# Editing an antibody Fv against a bacterial periplasmic mercury ion-binding protein

The target, periplasmic mercury ion-binding protein: MRKLVALAALAAMTSPVWAATQSVTLSVPGMNCATCPITVKKALTKVSGVSKIDVSLDRREAKVTFDDAKANVEALTRATKDAGFPSTLAEAAK

The starting heavy (HC) and light (LC) variable domains, each numbered sequentially: VH: QVQLQETGGGLVQPGASMKLSCKASGFTFTDYLGYWVRQRPGQGLEWVAWISISNGGTDYNDKVKGRATITRDTSSNTAYLQMSSLTSEDTAVYYCARLYDYLSYWGQGTTVTVSS VL: DIVLTQTPLTLPVSPGQRATISCRASQSGSLGFDIILQWYQQKPGQPPKLLVYWADNLHSGVPARFSGSGSGTDFTLTIHPVEPEDFATYFCQQLSSEPWTFGGGTKLEIK

Predicted complex (target, then binder):
Amino acid sequence: MRKLVALAALAAMTSPVWAATQSVTLSVPGMNCATCPITVKKALTKVSGVSKIDVSLDRREAKVTFDDAKANVEALTRATKDAGFPSTLAEAAK
Amino acid sequence: QVQLQETGGGLVQPGASMKLSCKASGFTFTDYLGYWVRQRPGQGLEWVAWISISNGGTDYNDKVKGRATITRDTSSNTAYLQMSSLTSEDTAVYYCARLYDYLSYWGQGTTVTVSS
Amino acid sequence: DIVLTQTPLTLPVSPGQRATISCRASQSGSLGFDIILQWYQQKPGQPPKLLVYWADNLHSGVPARFSGSGSGTDFTLTIHPVEPEDFATYFCQQLSSEPWTFGGGTKLEIK
């Protein structure tokens, strides 16, 4: 009885700090050239935890999939800003 | 080994049209720009057009805008350049190329000669 | 349009010596960042071959005697030591602004 309760408590205490895979869309209004998406993608690729990047020149947007235990929107927008492409979190699309 | 091969060059008469093809082998990336560059005798290299292989977006050098069309066929890993109303100014070696992560991969070139 | 001016137009050197080729852009990249500047080697009857991408990154399989440097609007390709197979024409290209333009070329010749 008591050993099972202790194991359950230890299991709850050892639950992984695990993030879900998240996707966000960044607005990147400064992307105005054919190769601009390459630069934006390369900057985002350097952020630890990023797993997928889809850049649309036509929409001036970057969709980023990431591990939210390793990255967050601020890290993503800082990376694009440092590459010369300031970005903001876009409103959720329907 | 990445290899790009252009076809469709040759002798054409002024006012005619041409269609060049660029087939790639050993090129596994799916998010790149396909593009064409030409080299006229006595002049340097000149960019002609690019196409985004993923979404089909395009742009053209103003010198060919209105008479050039770049397209792609993703299933055959092939890009195309059509040009109409050819003049002697269009005589050149035409290279296809692909741009991925700032790496440029070039074909061997195909010669187009516009002459009566 | 970004105009790329290469100097010199012709560069006579002897094998074993250093060759230095300059490329100057008429303007910098978007928002004041560096232009995307490539270097190519072209031999007669052959396509251009990529040597250096984004100013100073040596392409895979290119000998270490080639190097690129520079930022802003001033870029340099250096070959040291020059080998007999290096006598060719060298071009810079920018990929930052359409039209994508090339330098006029520098012909490396045996002295």

Nothing here is measured in a lab: the structures are predicted, and each effect is judged by how a model rates the interface.

## Round 1: HC N55S

HC N55S leaves predicted binding about the same. This CDR-H2 asparagine has no consistent contact with the target, and the shorter serine only grazes target D58. Exchanging small polar side chains at the rim seems to matter little in this design, so the start remains the running best.

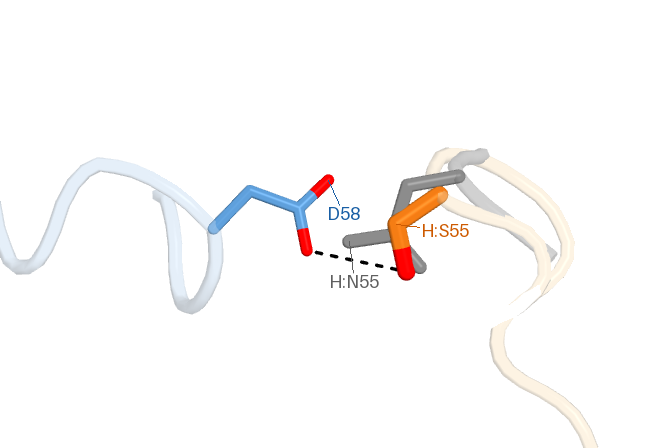
HC N55S near target D58, overlaid on the new pose, with the old side chain gray, the new one orange and target residues blue. Throughout, dashed lines are the polar contacts of just the one model drawn; the text goes by what most predictions agree on, which may be fewer bonds.

## Round 2: HC L99N

With HC L99N, computed binding goes down. The CDR-H3 leucine rests against I38 on a target helix, while the asparagine variant cannot be placed reliably. A polar amide is probably a poor partner for isoleucine's hydrocarbon surface. The leucine stays.

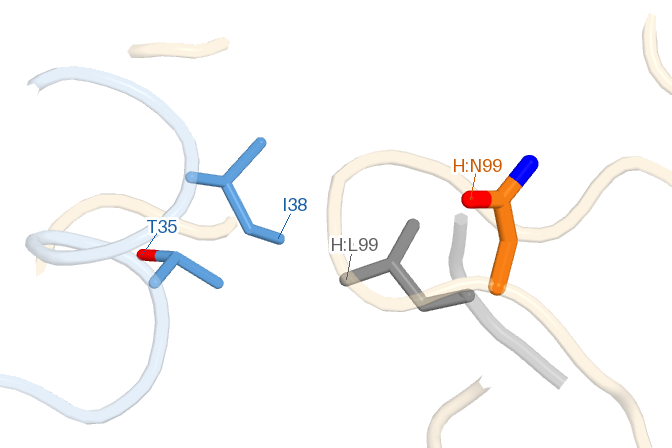
HC L99N laid onto the earlier pose, with target T35 and I38.

## Round 3: HC D31T

HC D31T ranks level with the running best. The CDR-H1 aspartate forms a salt bridge with target K41, whereas the neutral threonine makes no lasting contact. That bridge appears dispensable, as exposed charge pairs often are when water competes for both partners. The edit is not kept.

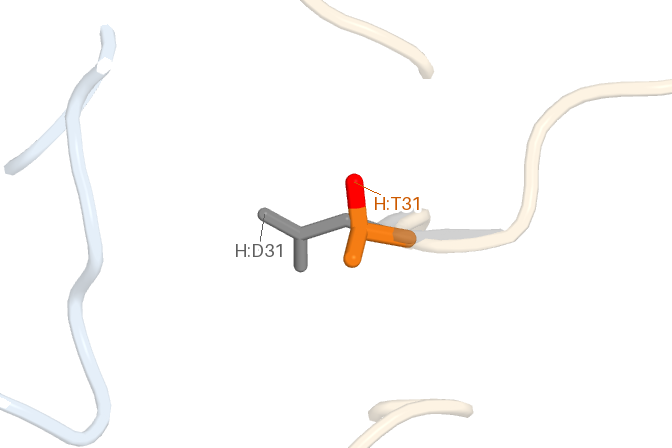
HC D31T overlaid on the new pose, with no target residue close enough to draw.

## Round 4: HC D101W and LC L95M

Together, HC D101W and LC L95M are predicted to impair binding. Beforehand, HC D101 in CDR-H3 pairs with target K42, and the backbone of LC L95 in CDR-L3 hydrogen-bonds to target T35. Afterwards, the model finds no convincing arrangement. Tryptophan removes a charge and adds bulk, while methionine could unsettle its loop. Either may be responsible, and both are dropped.

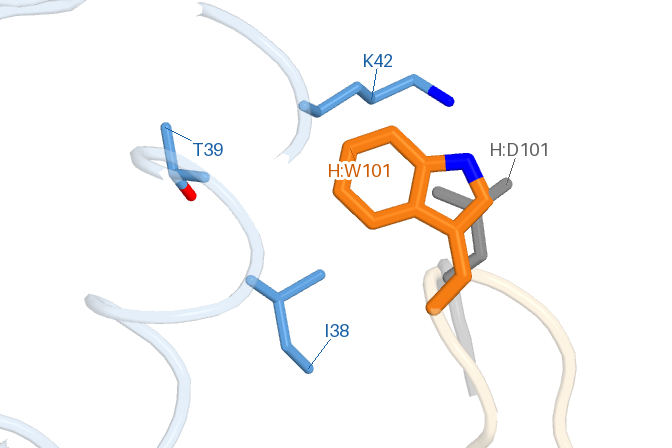
HC D101W laid onto the earlier pose, with target I38, T39 and K42.

## Round 5: LC F33S and LC I36L

LC F33S and LC I36L, both in CDR-L1, make the design more likely to bind, by the model. The phenylalanine lies against target A83 and G84. Serine keeps the contact with A83 and adds a hydrogen bond to its backbone. At LC 36, isoleucine only brushes target T35 and T39, but leucine settles against I38 and T39. LC L31 also gains packing on target G84.

A small polar residue may suit the exposed backbone at the end of a helix, and leucine's different branching may improve its reach. The credit cannot be divided, and both edits enter the running best.

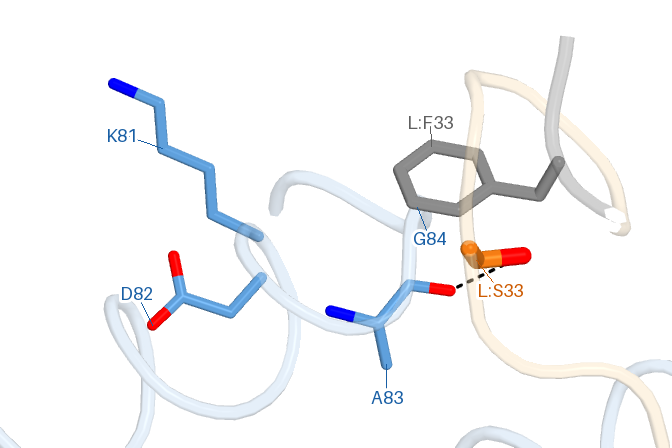
LC F33S beside target K81, D82, A83 and G84.

## Round 6: HC Y100D

Computed binding goes up with HC Y100D. The CDR-H3 tyrosine has no stable contact, and the aspartate merely skims target I38. Elsewhere, LC W54 gains packing on I38, while HC L33 loses its contact with target A34. A negative charge could suit this lysine-rich face, or the loop may sit differently, but the contacts give no clear explanation. This becomes the running best.

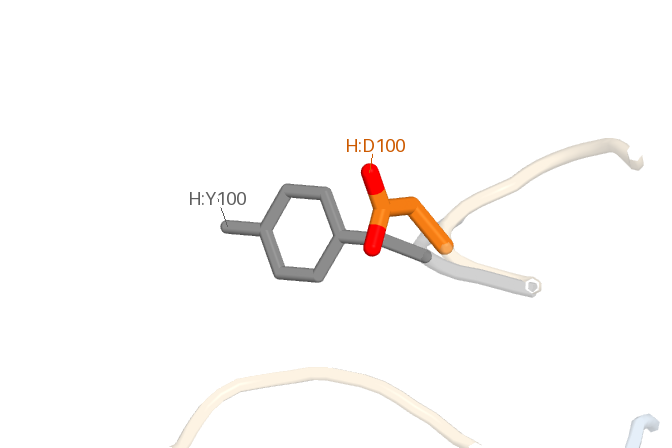
HC Y100D, with no target residue within drawing range.

## Round 7: HC N55S

HC N55S, now made on the updated running best, ranks lower. Asparagine and serine both sit at the very edge of target D58, but LC S33 loses its hydrogen bond and packing with target A83. This suggests a shift in the overall pose, and shows that an edit that is neutral in one design can be costly in another. The asparagine stays.

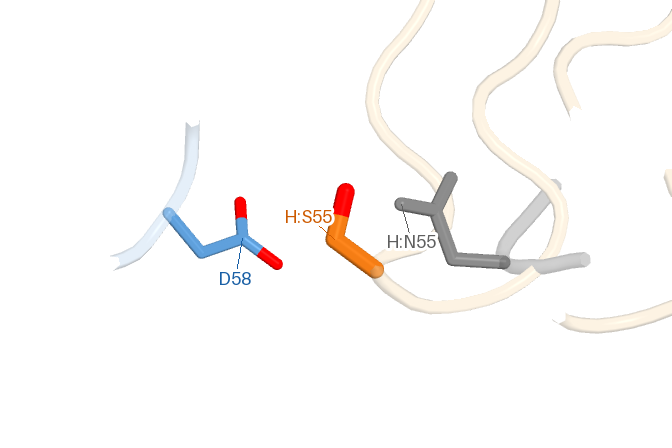
HC N55S beside target D58.

## Round 8: HC S52L

The model finds HC S52L less likely to bind. The CDR-H2 serine makes no regular contact, and leucine only just reaches target L57 and D58. Again LC S33 loses its hold on target A83. The larger side chain may disturb the loop without burying enough surface to compensate, and it is discarded.

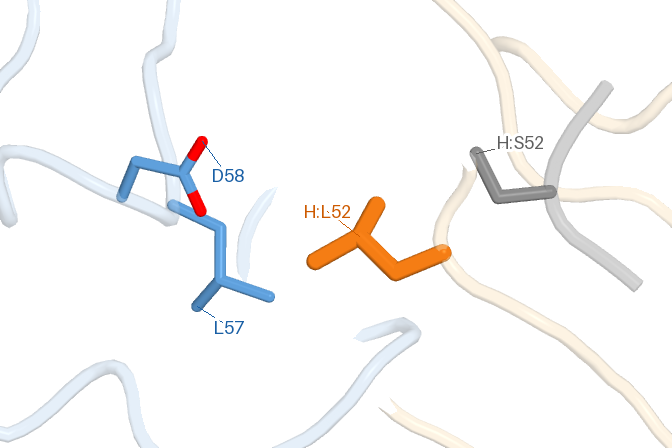
HC S52L near target L57 and D58.

## Round 9: LC S33P and LC S96I

Combining LC S33P with LC S96I sends computed binding sharply down. Proline gives up the serine's contacts with target A83, and LC L31 comes off target G84. In CDR-L3, the faint contacts of LC 96 move from target C33 and T35 to T35 and T39. HC N55 does gain a hydrogen bond to target D58.

Proline cannot donate a hydrogen bond and restricts the backbone, which could undo the fit of CDR-L1, though the isoleucine may contribute too. Neither is kept.

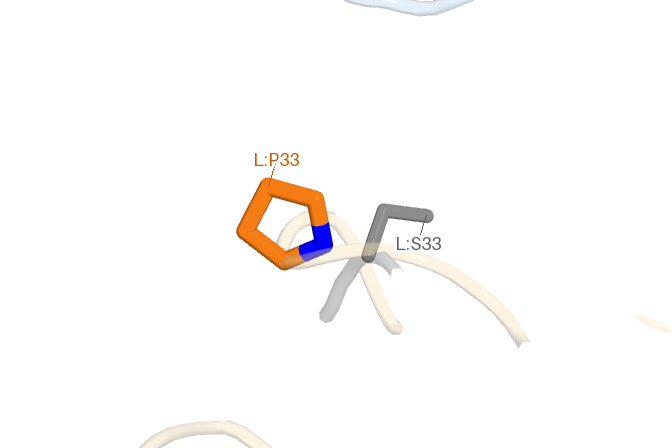
LC S33P overlaid on the new pose, with no target residue near enough to show.

## Round 10: LC L31D

LC L31D is predicted to impair binding. The CDR-L1 leucine covers target G84 and P86, while aspartate retains only G84, and LC S33 loses its contacts with target A83. A proline ring offers a nonpolar surface and no countercharge, which probably explains the preference for leucine. The running best is unchanged.

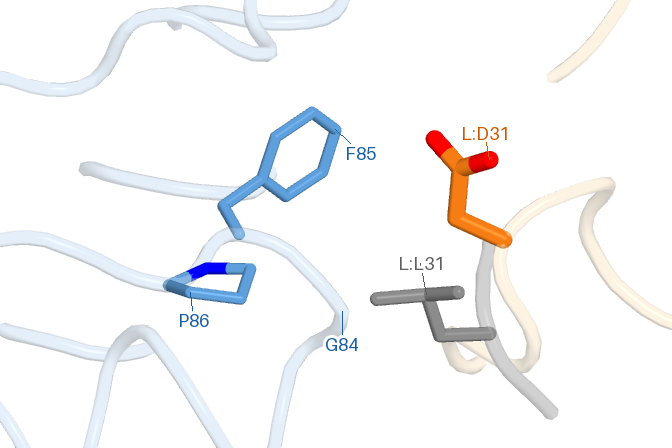
LC L31D against target G84, F85 and P86.

## Round 11: LC E98L

LC E98L ranks far lower. The CDR-L3 glutamate has only a glancing contact with target A34, and leucine has no consistent one, although HC L33 regains its packing on A34. These small changes do not account for so large a drop. The glutamate may support the loop's shape or the charge balance, and it stays.

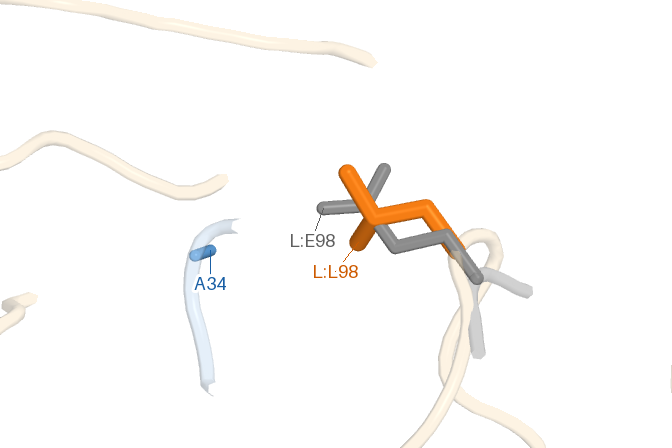
LC E98L near target A34.

## Round 12: LC S33W and LC W54T

With LC S33W and LC W54T, the design is much less likely to bind, by the model. The new tryptophan spreads over target D82, A83 and G84 but lacks the serine's hydrogen bond. In CDR-L2, the old tryptophan lies against target I38 and K42; threonine keeps K42, adding a backbone hydrogen bond, but loses I38. HC L33, N55 and Y102 gain contacts with target A34, D58 and I38, respectively.

The added contacts evidently do not make up for what changes. Bulk at LC 33 or the missing ring at LC 54 could be the cause, and both edits are dropped.

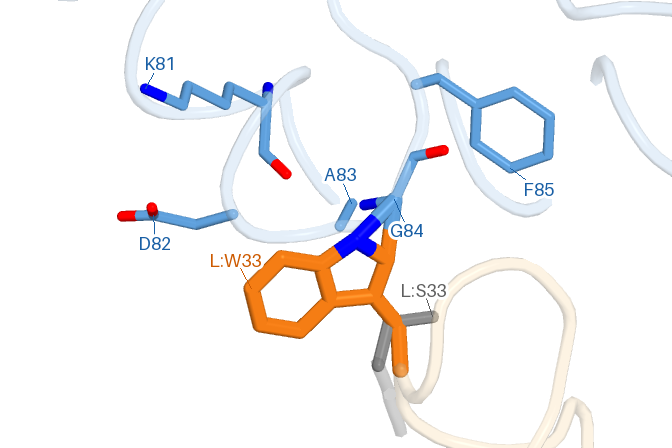
LC S33W alongside target residues K81 through F85.

## Round 13: HC W50I

Predicted binding holds steady with HC W50I. The CDR-H2 tryptophan presses on target A34, which the smaller isoleucine hardly reaches. Meanwhile, LC L95 gains packing on target T35, and LC W100 a hydrogen bond to it. These gains may offset the loss, but the running best keeps its tryptophan.

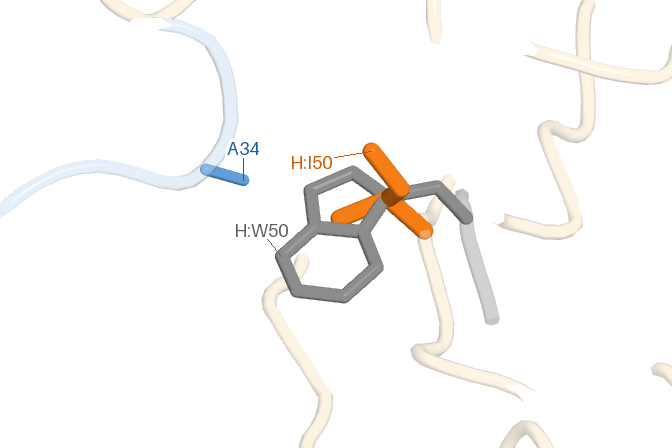
HC W50I beside target A34.

## Round 14: LC L36P and LC E98T

The pairing of LC L36P and LC E98T is predicted to impair binding severely. In the running best, LC L36 sits against target I38 and LC E98 brushes target A34. The variant has no reliably modelled placement. Proline could distort CDR-L1 and uncover I38, but replacing the glutamate alone is already costly in round 11, so proline cannot take all the blame. Neither edit carries forward.

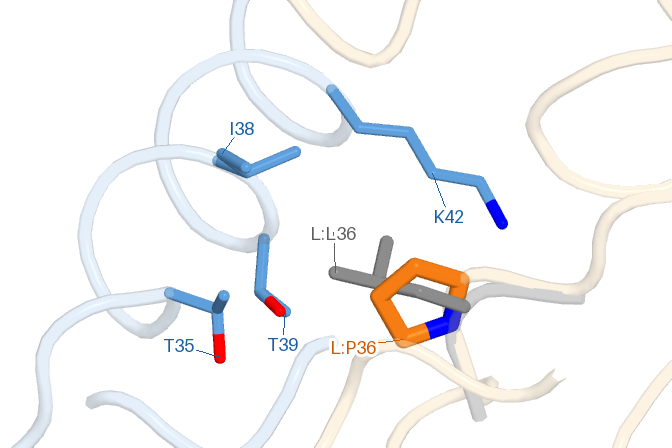
LC L36P laid onto the earlier pose, with target T35, I38, T39 and K42.

## Round 15: LC S96L

Computed binding goes down with LC S96L. Serine lightly touches target C33 and T35, and leucine just T35. HC N55 gains a hydrogen bond to target D58 and LC D34 a salt bridge to target K42, but LC S33 lets go of target A83. The added bulk may nudge the target into a less favorable position, so serine stays.

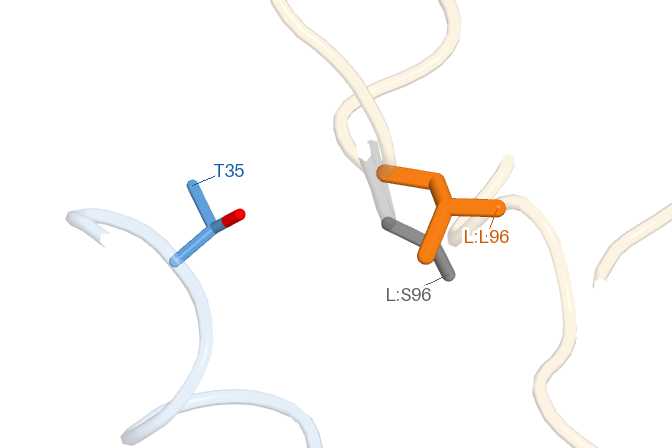
LC S96L next to target T35.

## Round 16: HC L103G

HC L103G is predicted to improve binding. Neither residue at this CDR-H3 position makes a lasting contact with the target, though HC L33 recovers its packing on target A34. That recovery also appears in designs that rank far lower, so it is not a sufficient explanation. Glycine may free the loop to settle better. The edit joins the running best.

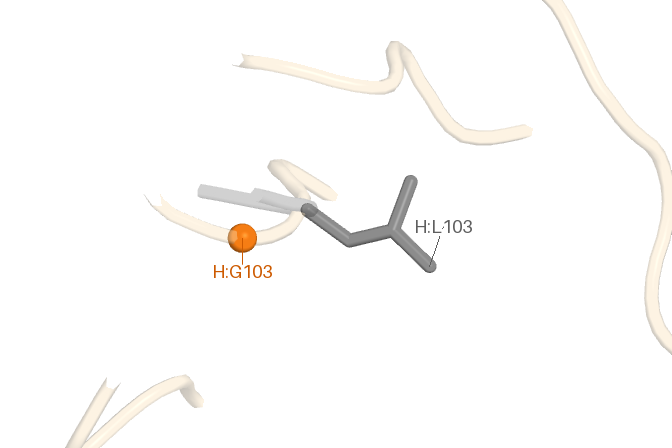
HC L103G, with no target residue close enough to appear.

## Round 17: HC L99I and LC S96D

HC L99I together with LC S96D ranks far lower. The original leucine meets target I38 and the serine skirts target C33 and T35, but the model cannot settle on a pose for the variant. Isoleucine branches closer to the backbone and may fit poorly, while aspartate brings a charge close to uncharged target residues. Their effects cannot be separated, and both are dropped.

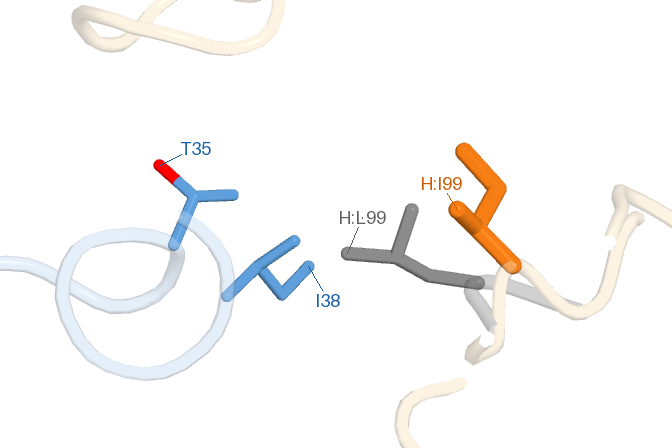
HC L99I laid onto the earlier pose, with target T35 and I38.

## Round 18: HC S52L and HC N55S

Made together, HC S52L and HC N55S lower computed binding. HC 52 has no stable target contact before or after, and HC 55 loses its slight touch on target D58. The contacts explain little, but the result agrees with rounds 7 and 8, where each edit ranks lower alone. The running best stands.

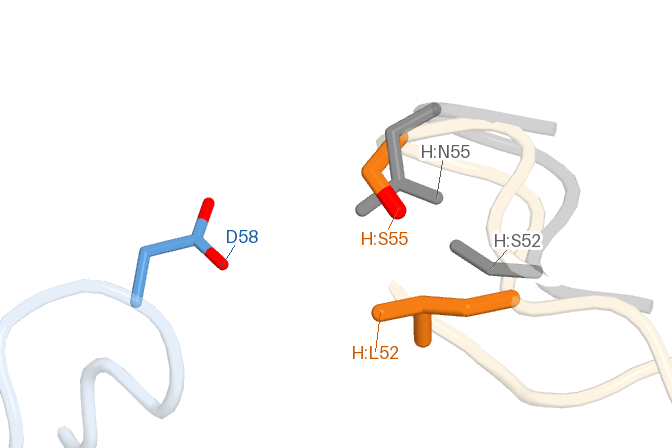
HC S52L and HC N55S near target D58.

## What this target wants from a binder

The best design overall comes from round 16 and carries LC F33S, LC I36L, HC Y100D and HC L103G. It ranks far above the start, with moderate confidence in its predicted interface.

Its sequence: VH: QVQLQETGGGLVQPGASMKLSCKASGFTFTDYLGYWVRQRPGQGLEWVAWISISNGGTDYNDKVKGRATITRDTSSNTAYLQMSSLTSEDTAVYYCARLDDYGSYWGQGTTVTVSS VL: DIVLTQTPLTLPVSPGQRATISCRASQSGSLGSDILLQWYQQKPGQPPKLLVYWADNLHSGVPARFSGSGSGTDFTLTIHPVEPEDFATYFCQQLSSEPWTFGGGTKLEIK

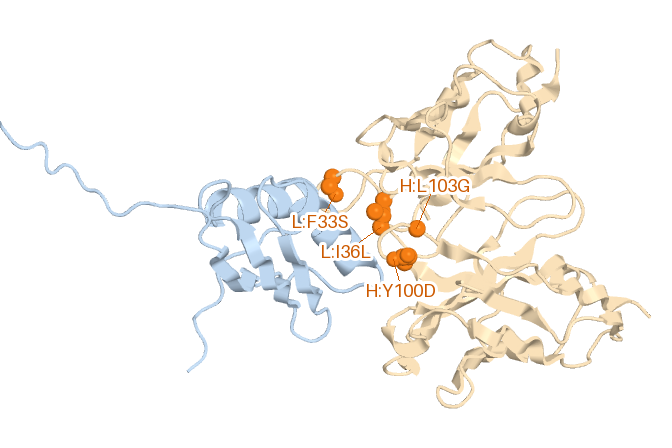
The final complex, with the target pale blue, the binder pale orange and side chains that differ from the start as orange spheres.

The predictions favor nonpolar cover for target I38, supplied by leucines at HC 99 and LC 36. Nearby, LC L95 and LC W100 hold target T35, while HC L33 and HC W50 meet target A34; isoleucine is tolerated at HC 50.

Along target A83 to P86, they favor a mix of backbone hydrogen bonds and packing. Small serines at LC 33 and LC 30 bond to the backbone of A83 and G84, and a hydrophobic LC L31 covers G84 and P86.

The target's lysines take acidic or aromatic partners in the final model: HC D101 now pairs with K41, LC D56 pairs with K46, and LC W54 lies against K42 and T45. Away from close contact, the model prefers aspartate at HC 100, glycine at HC 103 and glutamate at LC 98.

The predictions argue against asparagine at HC 99, aspartate at LC 31, leucine at HC 52, LC 96 or LC 98, and serine at HC 55 in the improved designs. Prolines in CDR-L1 and tryptophan at LC 33 or HC 101 also look risky, though each is tested only alongside another edit.